# Minibinder design against a Myxococcales DUF4019 protein

The target is a DUF4019 domain-containing protein from a Myxococcales bacterium.

Target sequence: MGSPSKLSPWSLCLILACSSCSASPPRHHPADAAAREWLALLDARRYGETWTEGSEQLRLGVSQEGWARALKGVHAESGAFEHRELHAIREMNRVRNLLEPGEFVIVQYESQYQKLPGVETLVLHHEGDAWRVSGYRVEPKMPWD

Starting binder: MKLELLKRGDKLYKYLKENSLFPSFEKYRFFLLYYEIQKEIEKIGSAEEALDSISDEDLEAFEKITKKLEKEQ

Here is the predicted structure of the unmutated complex.
């Protein structure tokens, strides 16, 4: 029993280190982790699931078919995803007042698609115990940036 | 005329950056055309000359998409 030939605590830690398997540098905001899980669906072109896994606000704001069609069209123009780096995380203290601090987080990535560099912006909403994507956009990186 | 179109594009760009939560092909196409115009302005250093160097076809496409998105807002 002294030998770690079975499921050792070290092996379990490696298996359970999903957050450490993230390519993200050390900003400990759960919204970054949630955004990256959602983006994995987007990068795999699972557009319907990106809608299903979105916030209630997203699902009420756009139909699943319309959402998937829009992203498919964008990706036809941008080409394949290549890589992204976390650029910023900003808590959206919408009023800088007391009532809804930290209910939204904006996560931005600098990304590279086959045809151009871009900026991806996600808005995440805290629903229950989870952060869920309420908005997404991608745009070319403008020359003045 | 071309400068007025650019002013409309600038206004729409700011609006979309601040208010758009949902992607669309039209919004993405607007951003691409707007990006190309801004690249030309930066290269030449004059908005008027840059707009004169852009093909009539591309300016017409930009005007059409700008007008469409303005109506949706």
């Amino acid at each position: 029993m002294g030998s770690p030939s079975k499921l050792s605590p070290w092996s379990l830690c490696l298996i359970l280190a999903c957050s450490s398997c993230s390519a993200s540098p050390p900003r400990h905001h759960p919204a970054d982790a949630a955004a990256r899980e959602w983006l994995a669906l987007l990068d795999a072109r699972r557009y319907g699931e990106t809608w299903t896994e979105g916030s209630e606000q997203l699902r009420l704001g756009v139909s699943q078919e319309g959402w998937a069609r829009a992203l498919k069209g964008v990706h036809a123009e941008s080409g394949a995803f290549e890589h992204r780096e976390l650029h910023a995380i900003r808590e959206m203290n919408r009023v800088r007042n007391l009532l809804e601090p930290g209910e939204f987080v904006i996560v931005q990535y600098e990304s590279q698609y086959q045809k151009l560099p871009g900026v991806e912006t996600l808005v995440l909403h805290h629903e229950g115990d989870a952060w869920r994507v309420s908005g997404y956009r991608v745009e070319p990186k403008m020359p003045w940036d | 005329m071309k400068l007025e179109l650019l002013k409309r594009g600038d206004k729409l760009y700011k609006y979309l950056k601040e208010n758009s939560l949902f992607p669309s092909f039209e919004k993405y196409r607007f951003f691409l055309l707007y990006y190309e115009i801004q690249k030309e302005i930066e290269k030449i250093g004059s908005a008027e000359e840059a707009l004169d160097s852009i093909s009539d076809e591309d300016l017409e496409a930009f005007e059409k998409i700008t007008k469409k998105l303005e109506k949706e807002q």

Every structure and outcome here comes from a computed prediction, with nothing measured in the lab.

## Step 1: L21S

With L21S, the binder is predicted to bind far worse than the starting design. L21, in the loop between its first two helices, packs against target V123 and G135 and forms a backbone hydrogen bond with target Y136. The serine variant has no reliable placement, which suggests that a small polar side chain cannot secure the loop on this strand surface.

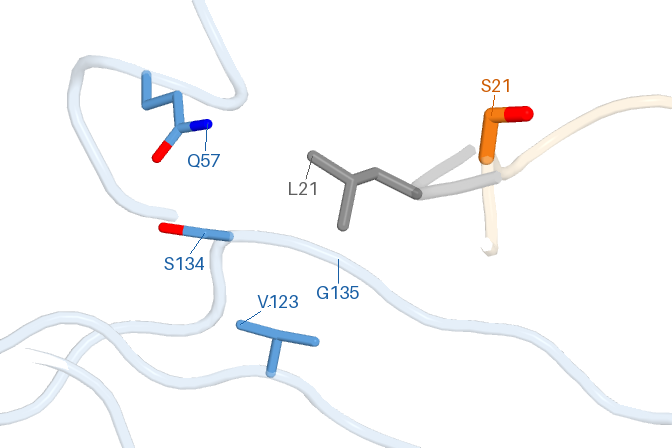
L21S laid onto the earlier pose near target V123, S134 and G135, with the old side chain gray, the new one orange and target residues blue. Only one of the repeated predictions is pictured each time, with dashes for its possible hydrogen bonds; the discussion ignores those that don't recur across predictions.

## Step 2: F31R

Predicted affinity falls with F31R. In binder helix 2, F31 rests on target E139. Arginine keeps that contact, adds a salt bridge to it and reaches target P140, but also brings its positive charge near target R137. Repulsion may outweigh the new ion pair.

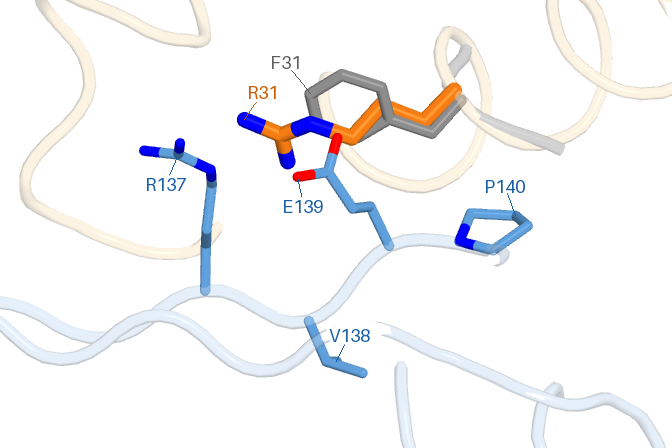
F31R beside target R137, E139 and P140.

## Step 3: P23L

P23L is computed to be unfavorable. The binder's loop proline sits against target W67 and L71. Leucine trades W67 for target V74 and gains a backbone hydrogen bond with target Y136, while neighboring binder F22 also loses W67. The longer side chain probably fits less well and disturbs the loop's packing.

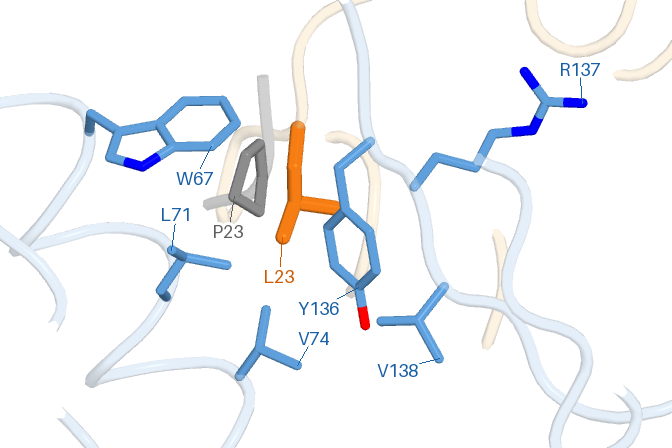
P23L among target W67, L71, V74 and Y136.

## Step 4: Y13L

Y13L makes the binder less likely to bind, by the model. From binder helix 1, Y13 packs on M142 and W144 at the target's C-terminal tail. Leucine makes no lasting contact, the binder shifts, and its Y34 loses target W144 too. The aromatic ring's reach seems to help hold the tail.

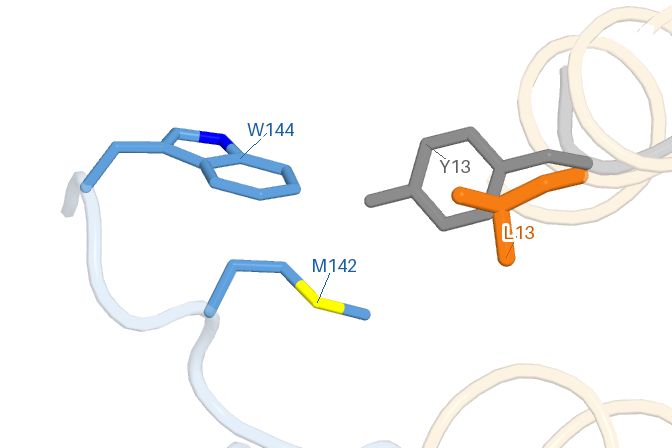
Y13L with target M142 and W144.

## Step 5: P23N

The P23N variant is predicted to bind worse than the current lead, still the starting design. It cannot be placed with confidence, so its contacts are unknown. A polar amide is plausibly a poor match for target W67 and L71, the hydrophobic residues that proline touches.

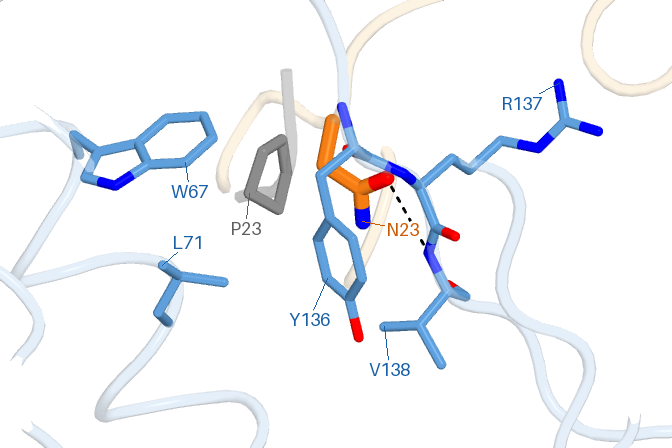
P23N near target W67, L71 and Y136.

## Step 6: P23F

Predicted affinity drops sharply with P23F, and no dependable binding arrangement emerges. Phenylalanine is nonpolar like proline but much larger, so the likely problem is a lack of room beside target W67 and L71.

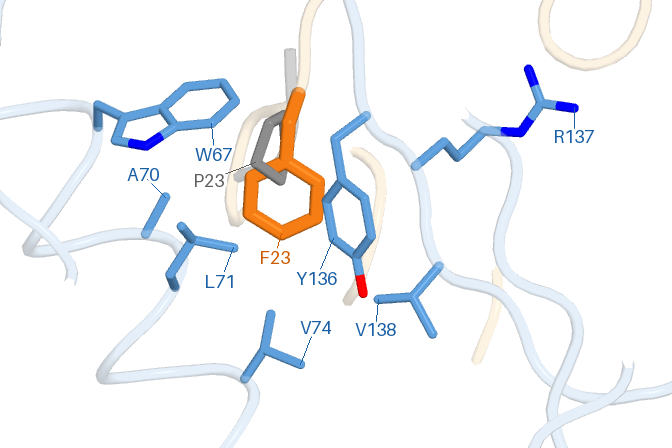
P23F with target W67, A70, L71 and V74.

## Step 7: F22S

The F22S replacement is computed to be unfavorable. In the binder loop, F22 covers target L58, G61, V62 and W67, whereas serine only grazes target Y136. Binder S20 and L21 pick up contacts with target R137, but these apparently cannot make up for the lost hydrophobic packing.

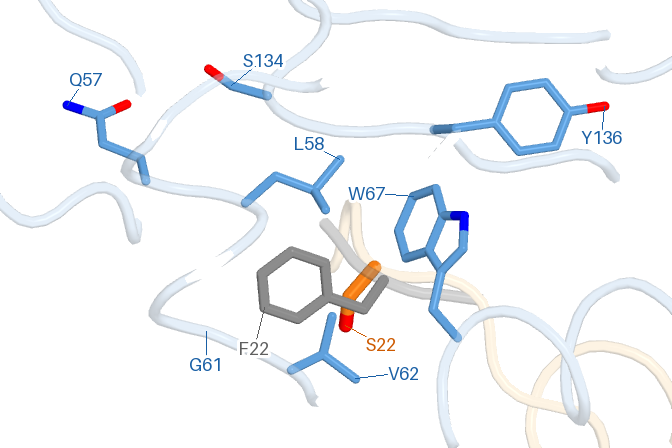
F22S near target L58, G61, V62, W67 and Y136.

## Step 8: P23Q+L32F

P23Q+L32F is far less likely to bind, by the model. The pair puts a long polar side chain in place of the proline facing target W67 and L71, and enlarges the helix 2 residue resting on target P140. The predicted complex is too uncertain to interpret, and the loss cannot be assigned to either replacement.

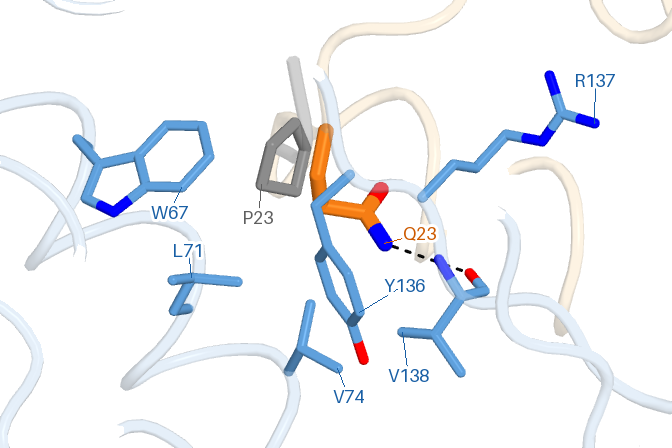
P23Q near target W67, L71 and V74.

## Step 9: F31Y+Y35E

With F31Y+Y35E, the binder is predicted to bind much worse. Both positions lie in helix 2, with F31 against target E139 and Y35 along target P140, K141, M142 and P143. The variant has no trustworthy pose. Exchanging that broad aromatic contact for a carboxylate could be costly, but the hydroxyl added at binder position 31 may also contribute.

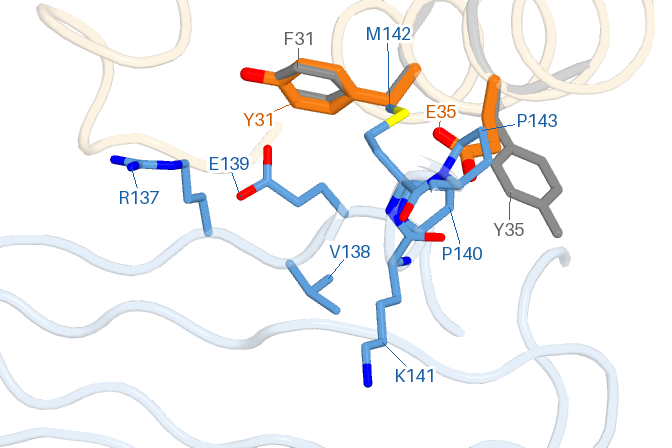
F31Y+Y35E laid onto the earlier pose, along target E139 through P143.

## Step 10: L21Y

Predicted affinity rises with L21Y. Tyrosine preserves leucine's packing on target V123 and G135 and its backbone hydrogen bond with target Y136, and extends to target V95. Nearby, binder S20 gains a backbone hydrogen bond to target R137, although binder L32 loses target P140. Together with the serine result, this suggests that the strand surface rewards a large side chain able to cover it. This variant becomes the current lead.

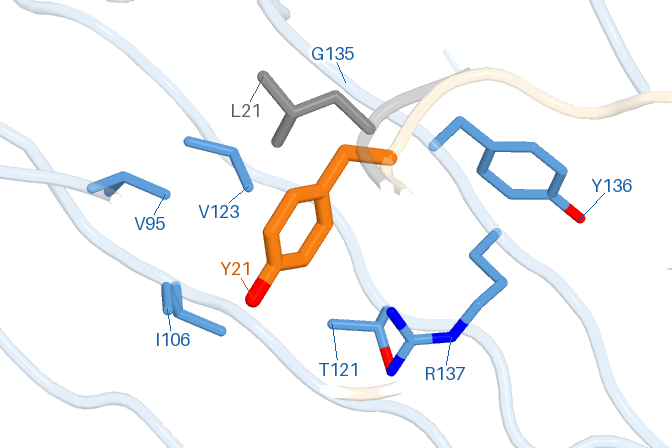
L21Y among target V95, V123, G135 and Y136.

## Step 11: P23V

Added to the current lead, P23V is predicted to bind better. Proline here touches target W67, A70 and L71. Valine keeps W67 and L71, gives up A70, and both packs on target Y136 and forms a backbone hydrogen bond with it.

Unlike proline, valine has a backbone NH to donate. Leucine made this bond too in step 3, so the advantage probably lies in combining it with a compact nonpolar side chain. P23V is carried forward alongside L21Y.

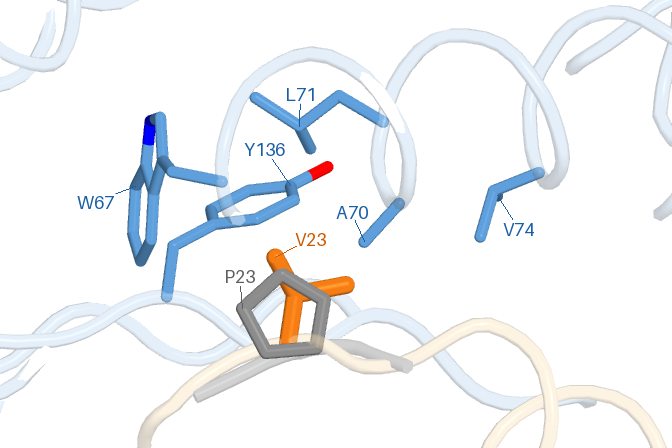
P23V with target W67, A70, L71 and Y136.

## Step 12: L32H

L32H leaves the binder less likely to bind, by the model. In the current lead, L32 again packs on target P140, which histidine only brushes. The salt bridge between binder R29 and target E77 also disappears. A flat, polar ring may suit this spot less well than leucine.

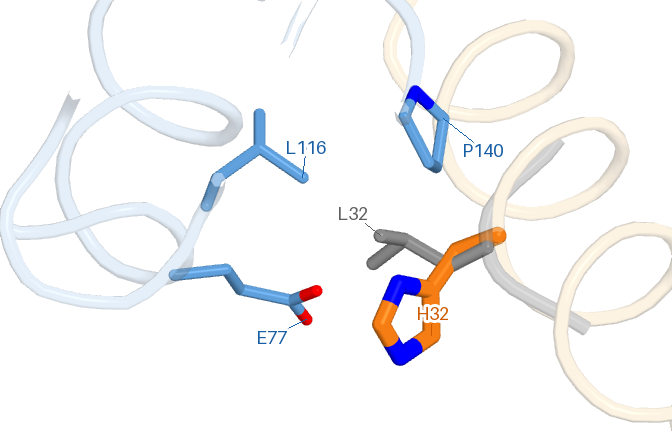
L32H near target E77, L116 and P140.

## Step 13: V23L

V23L is computed to be unfavorable. Leucine retains target L71 and the backbone hydrogen bond with target Y136, but its packing moves from target W67 and Y136 to A70 and V74. Since both residues make the hydrogen bond, the comparison points to side-chain fit, with leucine probably too long to sit where valine does.

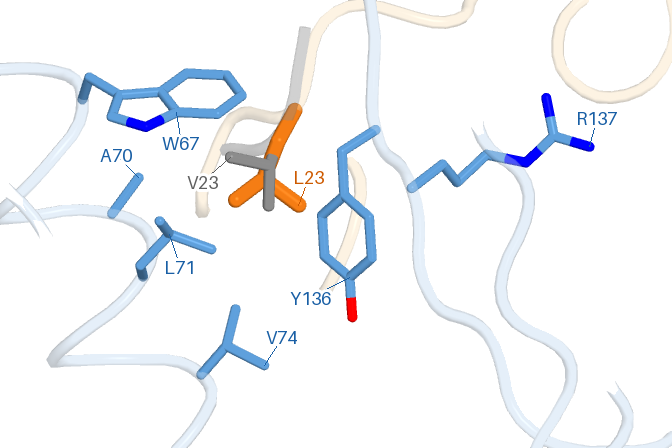
V23L among target W67, A70, L71, V74 and Y136.

## Step 14: S20D+F22N

Predicted affinity falls with the two loop replacements S20D+F22N. Aspartate keeps serine's backbone hydrogen bond to target R137. Asparagine gives up phenylalanine's packing on target L58 and G61 and makes only marginal contact with target Y136. A new hydrogen bond from binder N19 to target R96 does not offset the change. The pattern resembles F22S, though an effect of S20D cannot be separated out.

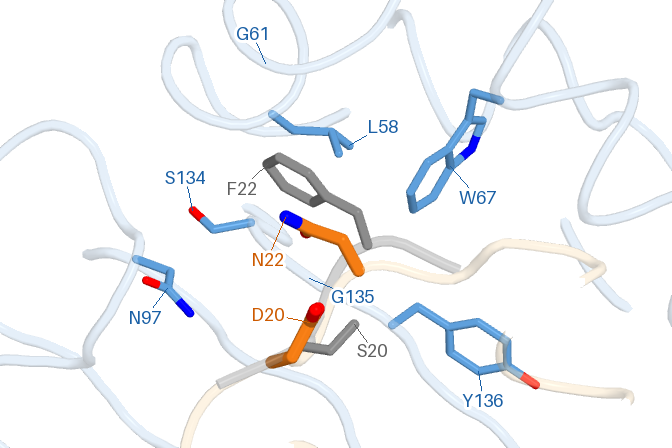
S20D+F22N near target L58, G61, N97 and Y136.

## Step 15: K27N+Y28F

The K27N+Y28F variant is predicted to bind better. Both replacements are in helix 2, where position 27 has no persistent target contact before or after. F28 keeps tyrosine's packing on target V74, E77 and V138 but loses target L116. Binder V23 gains target A70, L32 moves from target P140 to E77, and the salt bridge between binder R29 and target E77 is lost.

Removing a hydroxyl may suit the two target valines, and removing a charge may matter indirectly, but neither change is tested alone. Both enter the current lead.

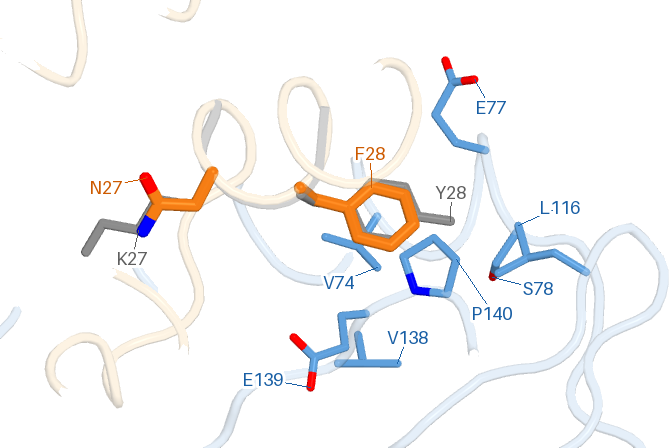
K27N+Y28F near target V74, E77, L116 and V138.

## Step 16: A47V

Predicted affinity is about unchanged with A47V. Neither residue at this position in binder helix 3 makes steady contact with the target. Binder V23 loses target A70 at no evident cost, and the current lead stays as it is.

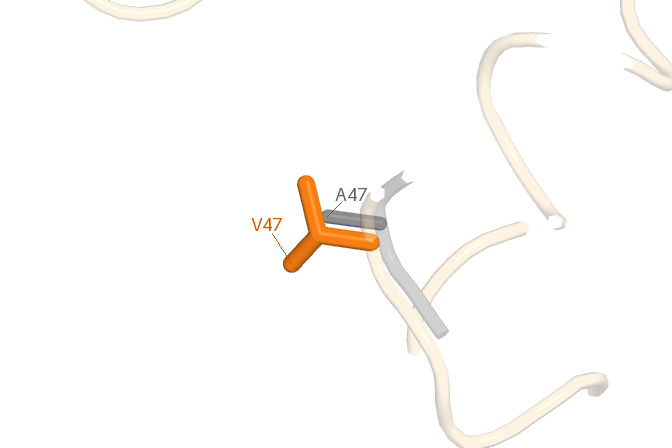
A47V, with no target residue close enough to be drawn.

## Step 17: D58F

D58F is computed to be roughly neutral. The position lies in binder helix 4, and neither aspartate nor phenylalanine engages the target, so the added ring apparently has nothing there to pack against. The replacement is not kept.

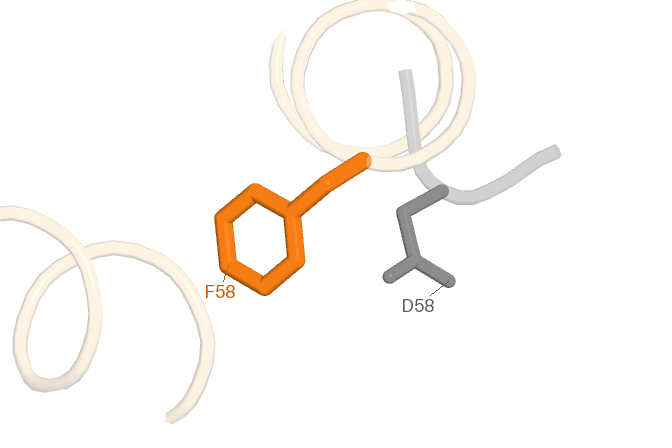
D58F, with no target residue near enough to be shown.

## The final design

The best design overall comes from step 15 and carries L21Y+P23V+K27N+Y28F. It is predicted to bind far better than the starting design, and its interface is modelled with confidence.

Final binder: MKLELLKRGDKLYKYLKENSYFVSFENFRFFLLYYEIQKEIEKIGSAEEALDSISDEDLEAFEKITKKLEKEQ

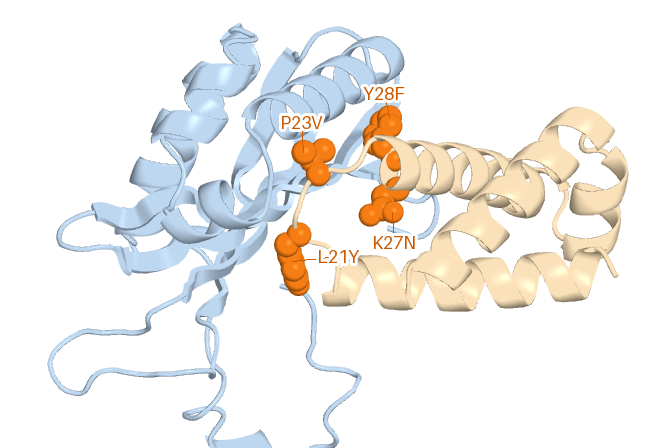
The whole final complex, with the target pale blue, the binder pale orange and side chains that differ from the start as orange spheres.

## What this target wants

The predictions favor a binder loop that pairs with the target's strand, through backbone hydrogen bonds from binder positions 21 and 23 to target Y136, with S20 and K17 bonding to target R137. Position 21 does best with a large aromatic residue, which finally rests on target T121 and V123. Position 22 favors phenylalanine against target L58 and G61. Position 23 calls for a compact nonpolar side chain beside target W67 and L71, with valine the best tried.

Along binder helix 2, the favored design places F25 and F28 against target V74 and E77, L32 against E77, and F31 over target R137, E139 and P140. Binder Y13, Y34, Y35 and Q38 hold the target's tail between P140 and W144. Of these tail contacts, only Y13 is tested alone, and it fares better than leucine.

The predictions argue against small polar residues at binder positions 21 and 22, larger or polar ones at 23, arginine at 31 near target R137, and histidine at 32. An extra salt bridge or hydrogen bond does not by itself raise predicted affinity, and neither does the hydrophobic bulk tried away from the interface.